Designing a minibinder against a Rhodococcus DUF3263 protein

The surface covered by the binder was a helical face of a DUF3263 domain-containing protein from an unclassified Rhodococcus, where small nonpolar patches lay among polar and positively charged side chains. An 83-residue minibinder met this face with its strands and loops.

Target sequence: MNDQEQRMIEYASQWMSYGGGDDEILAEFGLTPEQFYRRLLHLVSTPRVGGPNAKARGQLGRFSSKKVAAYATLRTAPIRR

Starting binder: MIEIPEDERVRAELTLDSGETYTGMFYAASDEPNGYLLMAEDEGKITFFVIQRNPETGEMKAKEFYDDSDEMTEVTVKSIKRV

Backbone model:
Amino acid sequence: MNDQEQRMIEYASQWMSYGGGDDEILAEFGLTPEQFYRRLLHLVSTPRVGGPNAKARGQLGRFSSKKVAAYATLRTAPIRR
Amino acid sequence: MIEIPEDERVRAELTLDSGETYTGMFYAASDEPNGYLLMAEDEGKITFFVIQRNPETGEMKAKEFYDDSDEMTEVTVKSIKRV
């Protein structure tokens, strides 16, 4: 796991209980919040050396998926059934 | 496998090896080669499939994430088709 991926996980973990630090993501990582959370979802979907344990990955996964859904709704109409 | 332009979303049906199907918005993660997402909504519940395709074999595995649980489940994807 590279340094930026480590920072993304640490940042999300730090701010998750406060609803996320979304306003600062662009300055911290050069990513839009949606891009950040999509990458985070992929990062936590598999175990990685030096990465979060299974419990932490589950928590981050749930949080990231909710964020991706929220930001996707803001960009376009919701998914049709 | 559906070819999807970067940053576009299409409606697709995901079929698991179990035979279960899910319909939702499917899109490529722009920064993740062979990585895809499918967001399905059913009865107000949102389920995410974080899909990784093996570039050597074409096999697709997915992690299933829920908006109401910290649990994530690994499943095998049989097919994805545009609907």
């Amino acid at each position: 796991m590279n340094d930026q991926e480590q920072r993304m996980i640490e940042y999300a973990s730090q701010w998750m209980s406060y609803g996320g630090g979304d306003d600062e993501i662009l300055a911290e990582f050069g990513l839009t919040p949606e891009q950040f959370y999509r990458r985070l979802l992929h990062l936590v979907s598999t175990p990685r050396v030096g990465g979060p344990n299974a419990k932490a990955r589950g928590q981050l996964g749930r949080f990231s998926s909710k964020k991706v859904a929220a930001y996707a709704t803001l960009r376009t109409a919701p998914i049709r059934r | 496998m559906i070819e999807i332009p970067e940053d576009e979303r299409v409606r697709a049906e995901l079929t698991l090896d179990s035979g279960e199907t899910y319909t939702g918005m499917f899109y490529a993660a722009s920064d993740e080669p062979n990585g895809y997402l499918l967001m399905a909504e059913d009865e107000g519940k949102i389920t995410f499939f974080v899909i990784q395709r093996n570039p050597e074999t074409g096999e697709m595995k997915a992690k299933e994430f829920y908006d109401d649980s910290d649990e994530m489940t690994e499943v095998t994807v049989k097919s994805i088709k545009r609907v």

All structures and outcomes here were computed rather than measured, with each change in binding inferred from how a structure prediction model rated the variant's interface. Every step mutated the template, meaning the best design so far, and was compared with it.

Step 1. The mutation F48V shrank a binder strand residue whose ring had rested on target L41, S65, V68 and A69. It was predicted to strengthen binding greatly and was carried into the template. Valine reached only target S65, while binder D67 gained contact with target K66 and binder R9 let go of target T76. The smaller footprint did not explain the gain, though the rigid ring may have fitted poorly.

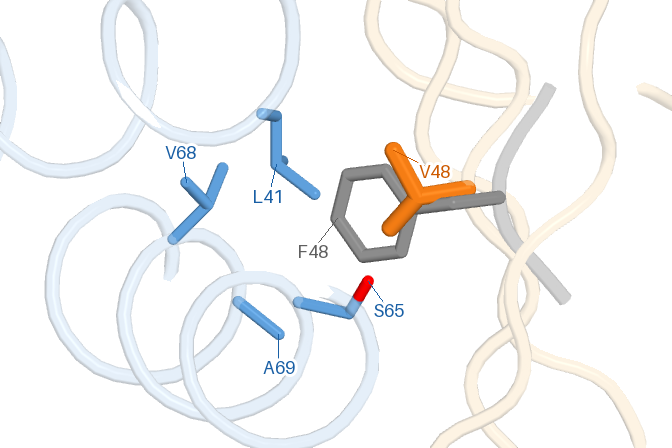
F48V, with the old side chain in gray, the new one in orange, and target L41, S65, V68 and A69 in blue. Here and below, any dashes link polar atoms that lie close in one sampled model; only those that persist from model to model count as bonds in the text.

Step 2. I4V altered a binder loop residue with no lasting target contact, and G35S a strand residue that grazed target H42. The calculation disfavored the pair, so the template stood. Both positions made much the same contacts as before, and binder E32 even gained a hydrogen bond to target H42, leaving the loss unexplained.

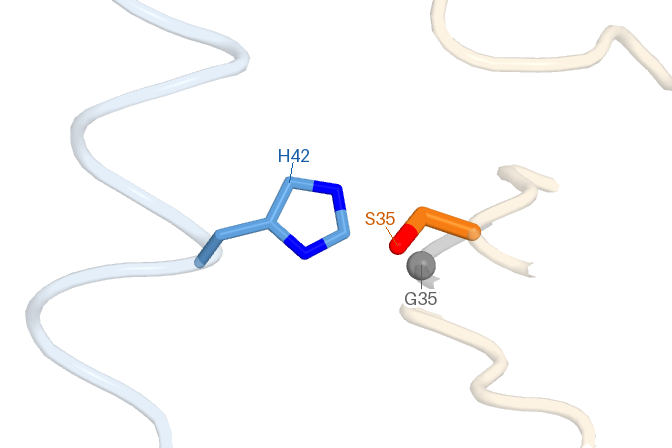
G35S beside target H42.

Step 3. V50L lengthened a binder strand residue nestled against target L41, H42 and S45. This variant was predicted to bind much worse and was discarded. Leucine kept only the contact with H42. Valine is compact and well suited to strands, and the longer side chain probably could not settle into the same space.

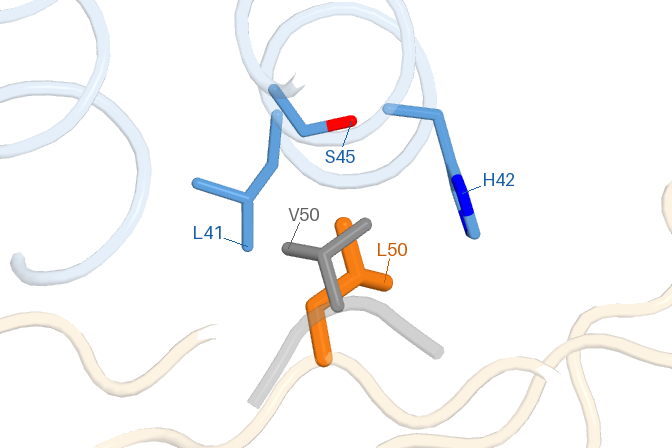
V50L with target L41, H42 and S45.

Step 4. R9L, A28K, M39H and Y66F were made together. Binder R9 had hydrogen-bonded to the backbone of target A72 and R75, M39 had lain against target A69 and A72, Y66 had brushed target R62, and A28 had no regular partner. The set was predicted to diminish binding sharply and was dropped. L9 touched target T76 without those hydrogen bonds, H39 shifted to target V68 and A69, and K28 brought a positive charge near target R38. Binder V50 also lost target S45. Any of these could have contributed.

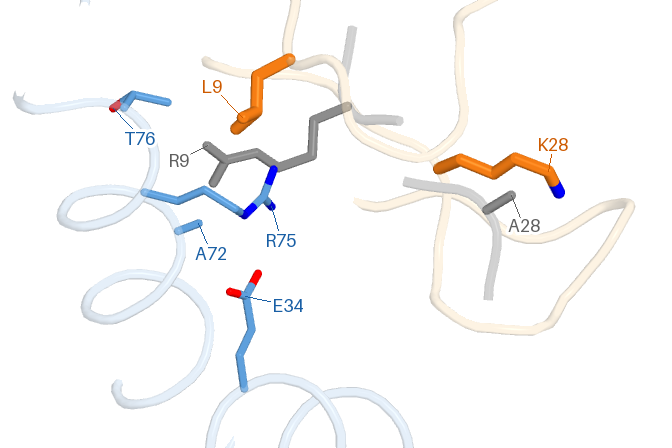
R9L and A28K with target E34, A72, R75 and T76.

Step 5. G35S, at the edge of target H42, was combined with D70T. Binder D70, in a loop, had sat against target G58 and Q59 and formed a salt bridge with target R62. The calculation strongly disfavored the variant, which was set aside. The model could not place it reliably on the target. Neutral threonine cannot form the salt bridge, a plausible cause, although D70T was not tested alone.

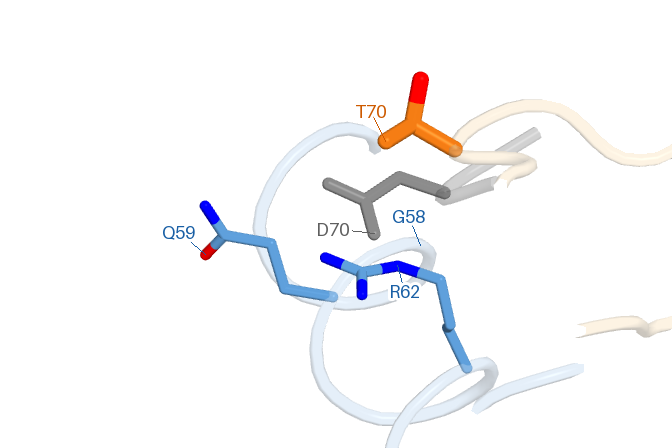
D70T with target G58, Q59 and R62.

Step 6. V50F put an aromatic ring in place of the binder valine contacting target L41, H42 and S45, while D68T changed a loop residue that skimmed target R62. The result was expected to be a far weaker binder and was not kept. Its placement was too uncertain to assign contacts. Together with V50L, this suggested little room at position 50, though D68T may have shared responsibility.

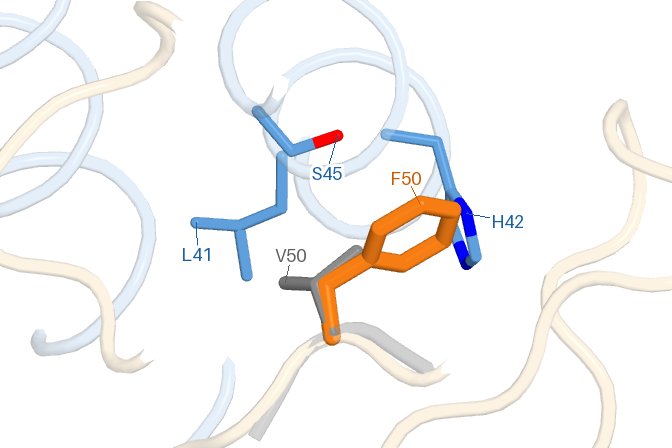
V50F, laid onto the earlier design's pose, with target L41, H42 and S45.

Step 7. S30A and D67Y changed two binder loop residues. S30 had no consistent target contact, whereas D67 touched target K66 and hydrogen-bonded through its backbone to target R62. The mutations were predicted to weaken binding markedly, and the template was retained. A30 stayed clear of the target, and Y67 still met K66 but lost the hydrogen bond. Tyrosine may have shifted the loop, and it removed a negative charge from a positive neighborhood.

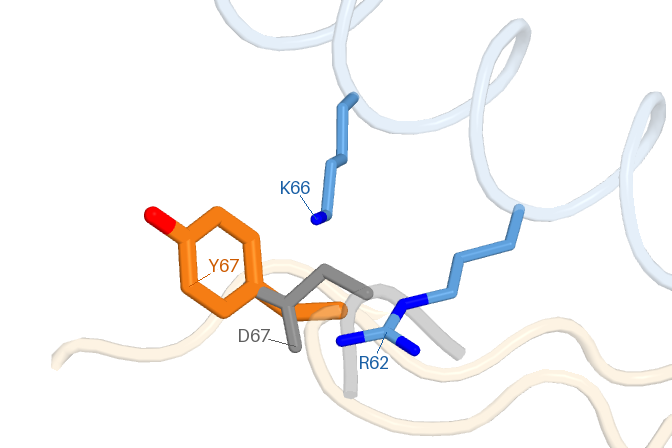
D67Y with target R62 and K66.

Step 8. The next variant carried Y36F, L37F, F65L and D70Q. Binder Y36 had lightly touched target H42, L37 had leaned on target R38, F65 had covered target L41, V44, S45 and G61, and D70 had paired with target R62. It was predicted to bind far worse and was rejected. No dependable arrangement of the complex emerged. Losing both the broad ring and the salt bridge could account for this, but the mutations could not be separated.

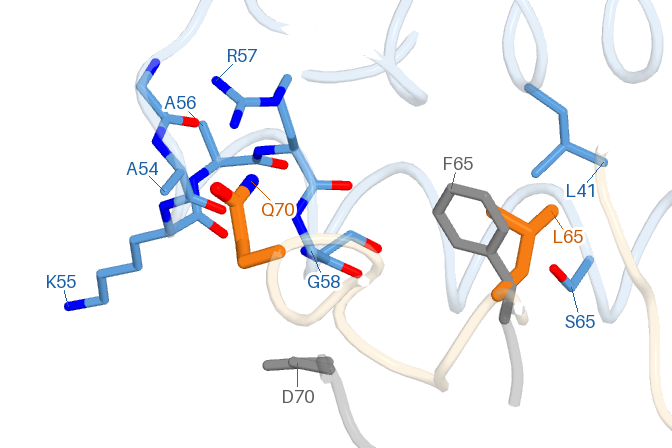
F65L and D70Q, laid onto the earlier design's pose, near target L41, R57, G58, Q59 and S65.

Step 9. Y27D and K63D introduced acids into two binder strands. Y27 had rested on target R38, and K63 had contacted target S45 and hydrogen-bonded to its backbone. The pair was predicted to diminish binding and went no further. D27 made a salt bridge with R38 but also approached the like-charged target E34. D63 lost the backbone hydrogen bond, although binder Q52 gained a bond to S45. Repulsion and the lost bond may have outweighed the new pairings.

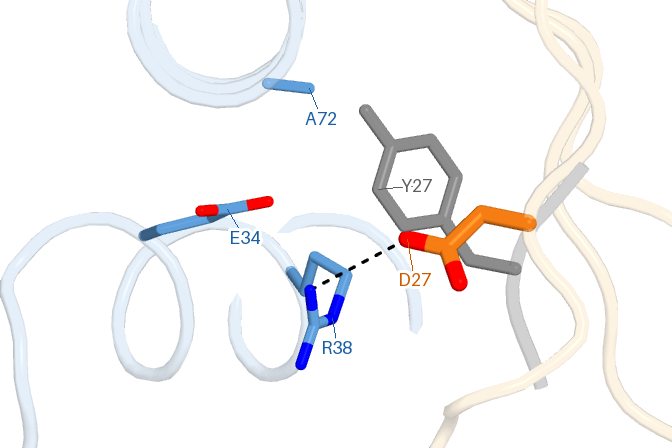
Y27D with target E34, R38 and A72.

Step 10. A29S, E32Y, G35S and T73N came together. Binder loop residue E32 had lain against target H42, A29 and G35 had only grazed it, and T73 made no persistent contact. The combination was predicted to boost binding substantially and became the template. Y32 spread across target R39, H42 and L43 and hydrogen-bonded to target E5, while S29 drew closer to H42. Tyrosine, offering both a broad ring and a hydroxyl, was the likeliest contributor, though it was not isolated. G35S was carried along despite having appeared in two disfavored variants.

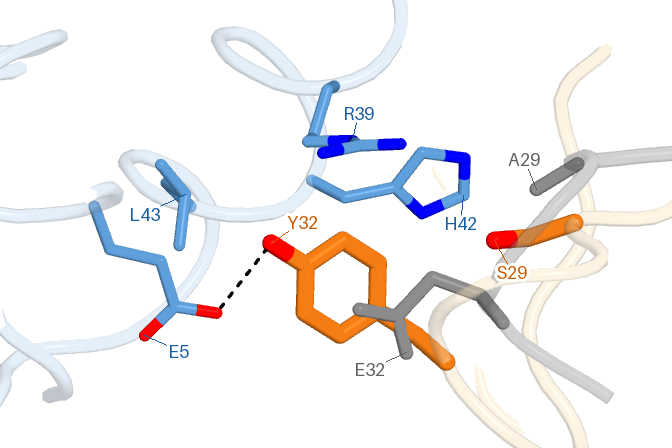
E32Y and A29S with target E5, R39, H42 and L43.

Step 11. R9L was now made alone, replacing a binder loop arginine that touched target R75 despite their like charges. The calculation heavily disfavored it, and arginine stayed. Leucine contacted target A72, R75 and T76, and new hydrogen bonds appeared elsewhere, but binder Y32 lost target E5 and L43, and binder S29 lost target H42. Removing an apparent repulsion may thus have shifted the binder at the expense of better contacts.

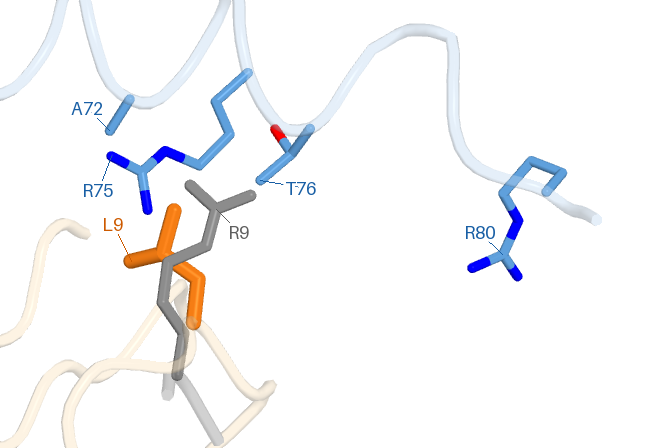
R9L with target A72, R75, T76 and R80.

Step 12. S30E changed a binder loop residue that stood clear of the target, and V48M a strand residue that touched only target S65. The variant was expected to be a stronger binder, and both mutations entered the template. M48 reached target L41, S65 and V68, binder L37 gained target H42, and E30 just brushed target Q35 and R38. Flexible methionine may have filled a space that phenylalanine fitted awkwardly, although the added charge near R38 could also have helped.

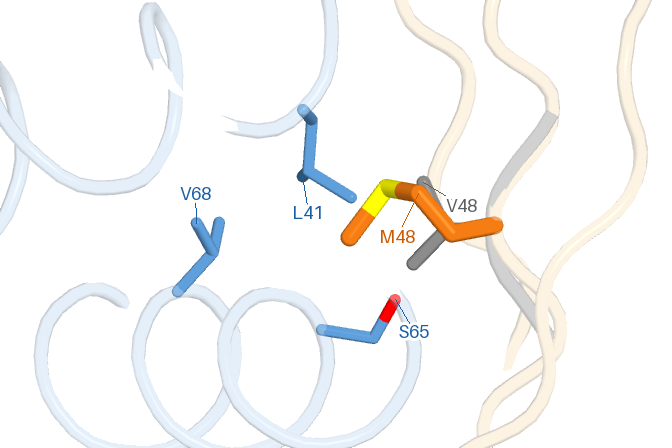
V48M with target L41, S65 and V68.

Step 13. Y27H and K63N revisited the binder residues that met target R38 and S45, respectively. They were predicted to weaken binding and were not adopted. Both replacements kept their partners, including the hydrogen bond to the S45 backbone. Elsewhere, binder L37 lost target H42, binder M39 lost target V68, and binder R9 moved near target E34 and R38. The cost may have come from this looser nonpolar packing.

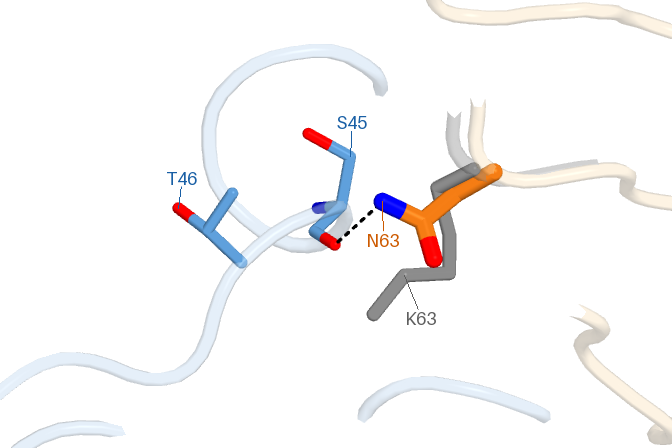
K63N with target S45 and T46.

Step 14. S69V altered a binder loop residue in only glancing contact with target R62. It was predicted to bind much worse, leaving the template unchanged. Valine grazed R62 just as serine had, but binder Y27, M39 and F65 lost target R38, V68 and V44, respectively. The local contact offered no explanation, but the branched side chain perhaps distorted the loop and tilted the binder.

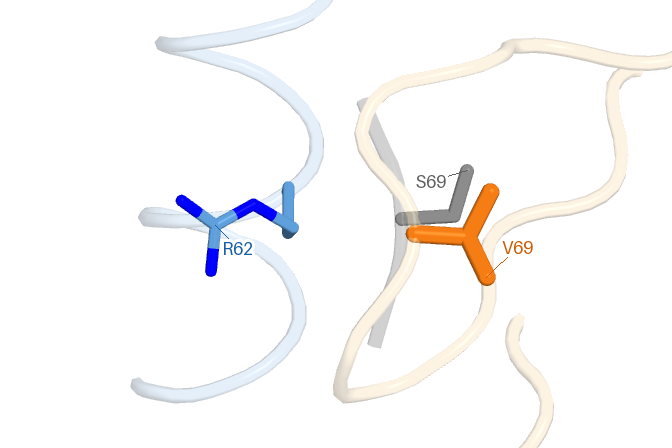
S69V beside target R62.

Step 15. K63S, F65H, D68L and D70V were clustered in one binder strand and the following loop. K63 had bonded to target S45, F65 had covered target L41, V44, S45 and G61, and D68 had skimmed target R62, the salt-bridge partner of D70. The set was predicted to diminish binding severely and was abandoned. S63 and V70 no longer held the target, and H65 made only faint contacts. Binder M48 also lost target L41, and binder V50 lost target H42. The whole segment appeared to have loosened, with no single mutation clearly responsible.

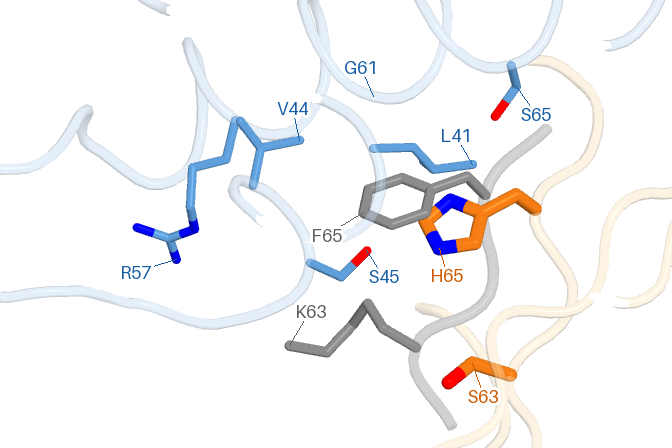
F65H and K63S with target L41, V44, S45, R57, G61 and S65.

Step 16. M39I placed a branched side chain in a binder strand where methionine had spanned target V68 and A69. The calculation disfavored the change, so methionine remained. Isoleucine kept A69 but lost V68, and binder Y27 slipped off target R38. The position probably benefited from methionine's longer reach.

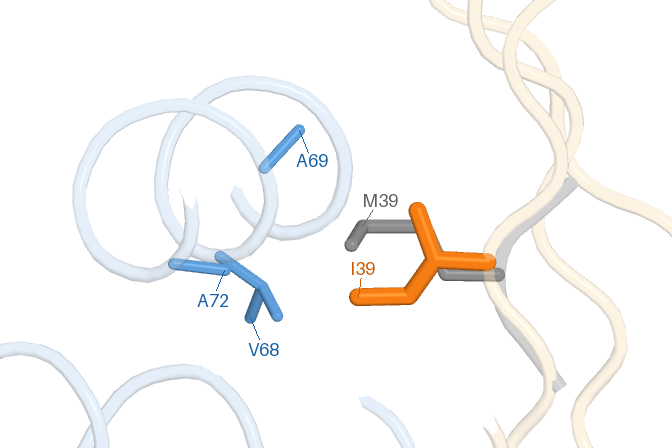
M39I with target V68, A69 and A72.

Step 17. Y27M and L37W changed neighboring binder strands. Y27 had rested on target R38, and L37 on target R38, L41 and H42. This variant was expected to be a weaker binder and was passed over. Both new residues touched only R38, while binder S29 lost target H42 and binder Y32 no longer lay against target E5 and L43. Tryptophan may have been too bulky for leucine's place, though Y27M could also have contributed.

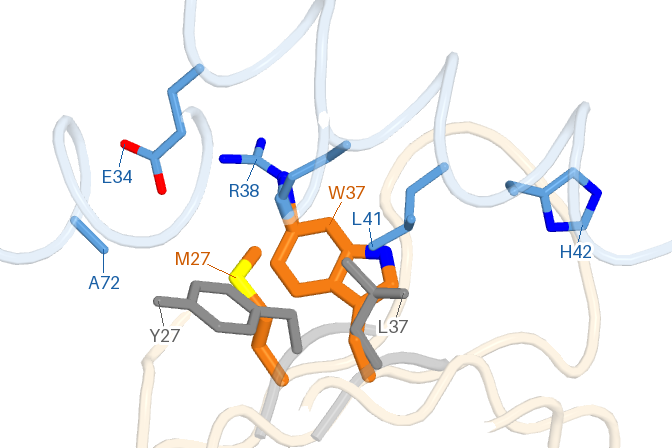
L37W and Y27M with target E34, R38, L41, H42 and A72.

Step 18. I46Y and F65Y introduced tyrosines into two binder strands, where I46 had touched target A69 and F65 had covered target L41, V44, S45 and G61. The pair was predicted to weaken binding greatly and was not retained. Y46 still met A69, but Y65 traded V44 and S45 for target S65, and binder D67 lost target K66. The added hydroxyl may have displaced the ring from its nonpolar seat, although the extra bulk at position 46 could not be excluded.

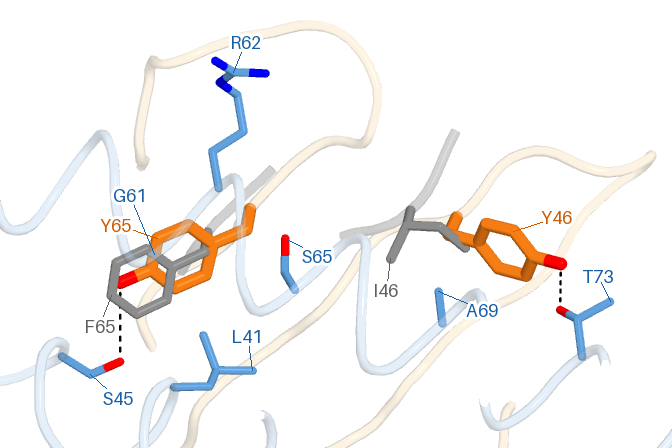
F65Y and I46Y with target L41, S45, G61, R62, S65 and A69.

The best design overall was the template from step 12, which differed from the start by A29S, S30E, E32Y, G35S, F48M and T73N. Its interface was modelled with confidence, and it was predicted to bind far better than the starting design.

Final binder: MIEIPEDERVRAELTLDSGETYTGMFYASEDYPNSYLLMAEDEGKITMFVIQRNPETGEMKAKEFYDDSDEMNEVTVKSIKRV

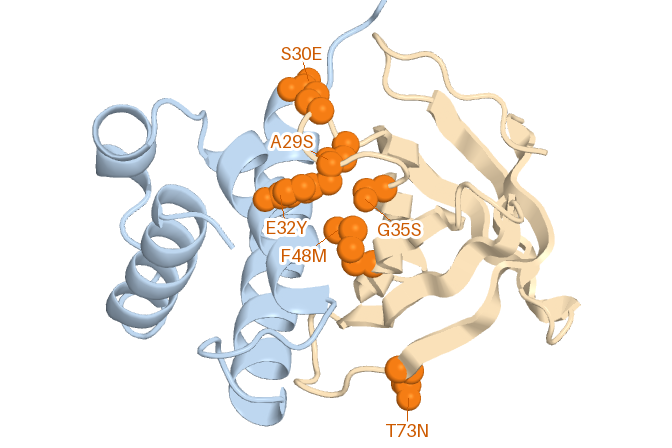
The final complex, with the target in pale blue, the binder in pale orange and side chains that differ from the start as orange spheres.

Against this target, the predictions favored closely fitted nonpolar side chains around target L41, H42, S45 and V68: valine at binder position 50, leucine at 37, phenylalanine at 65 and flexible methionines at 39 and 48. At the rim, they favored binder Y32 across target R39, H42 and L43, Y27 on target R38, K63 at the backbone of target S45, and the acidic D67 and D70 near target R62 and K66. Support was most direct for keeping binder R9, M39, V50 and S69 and for replacing F48, since these were mutated singly, while the other preferences rested on combined mutations. The changes to avoid were added bulk at binder positions 37 and 50, a rigid ring at 48, polar rings at 65, loss of the acids facing target R62, and greasy replacements for R9 or S69, which seemed to matter more than their own contacts suggested.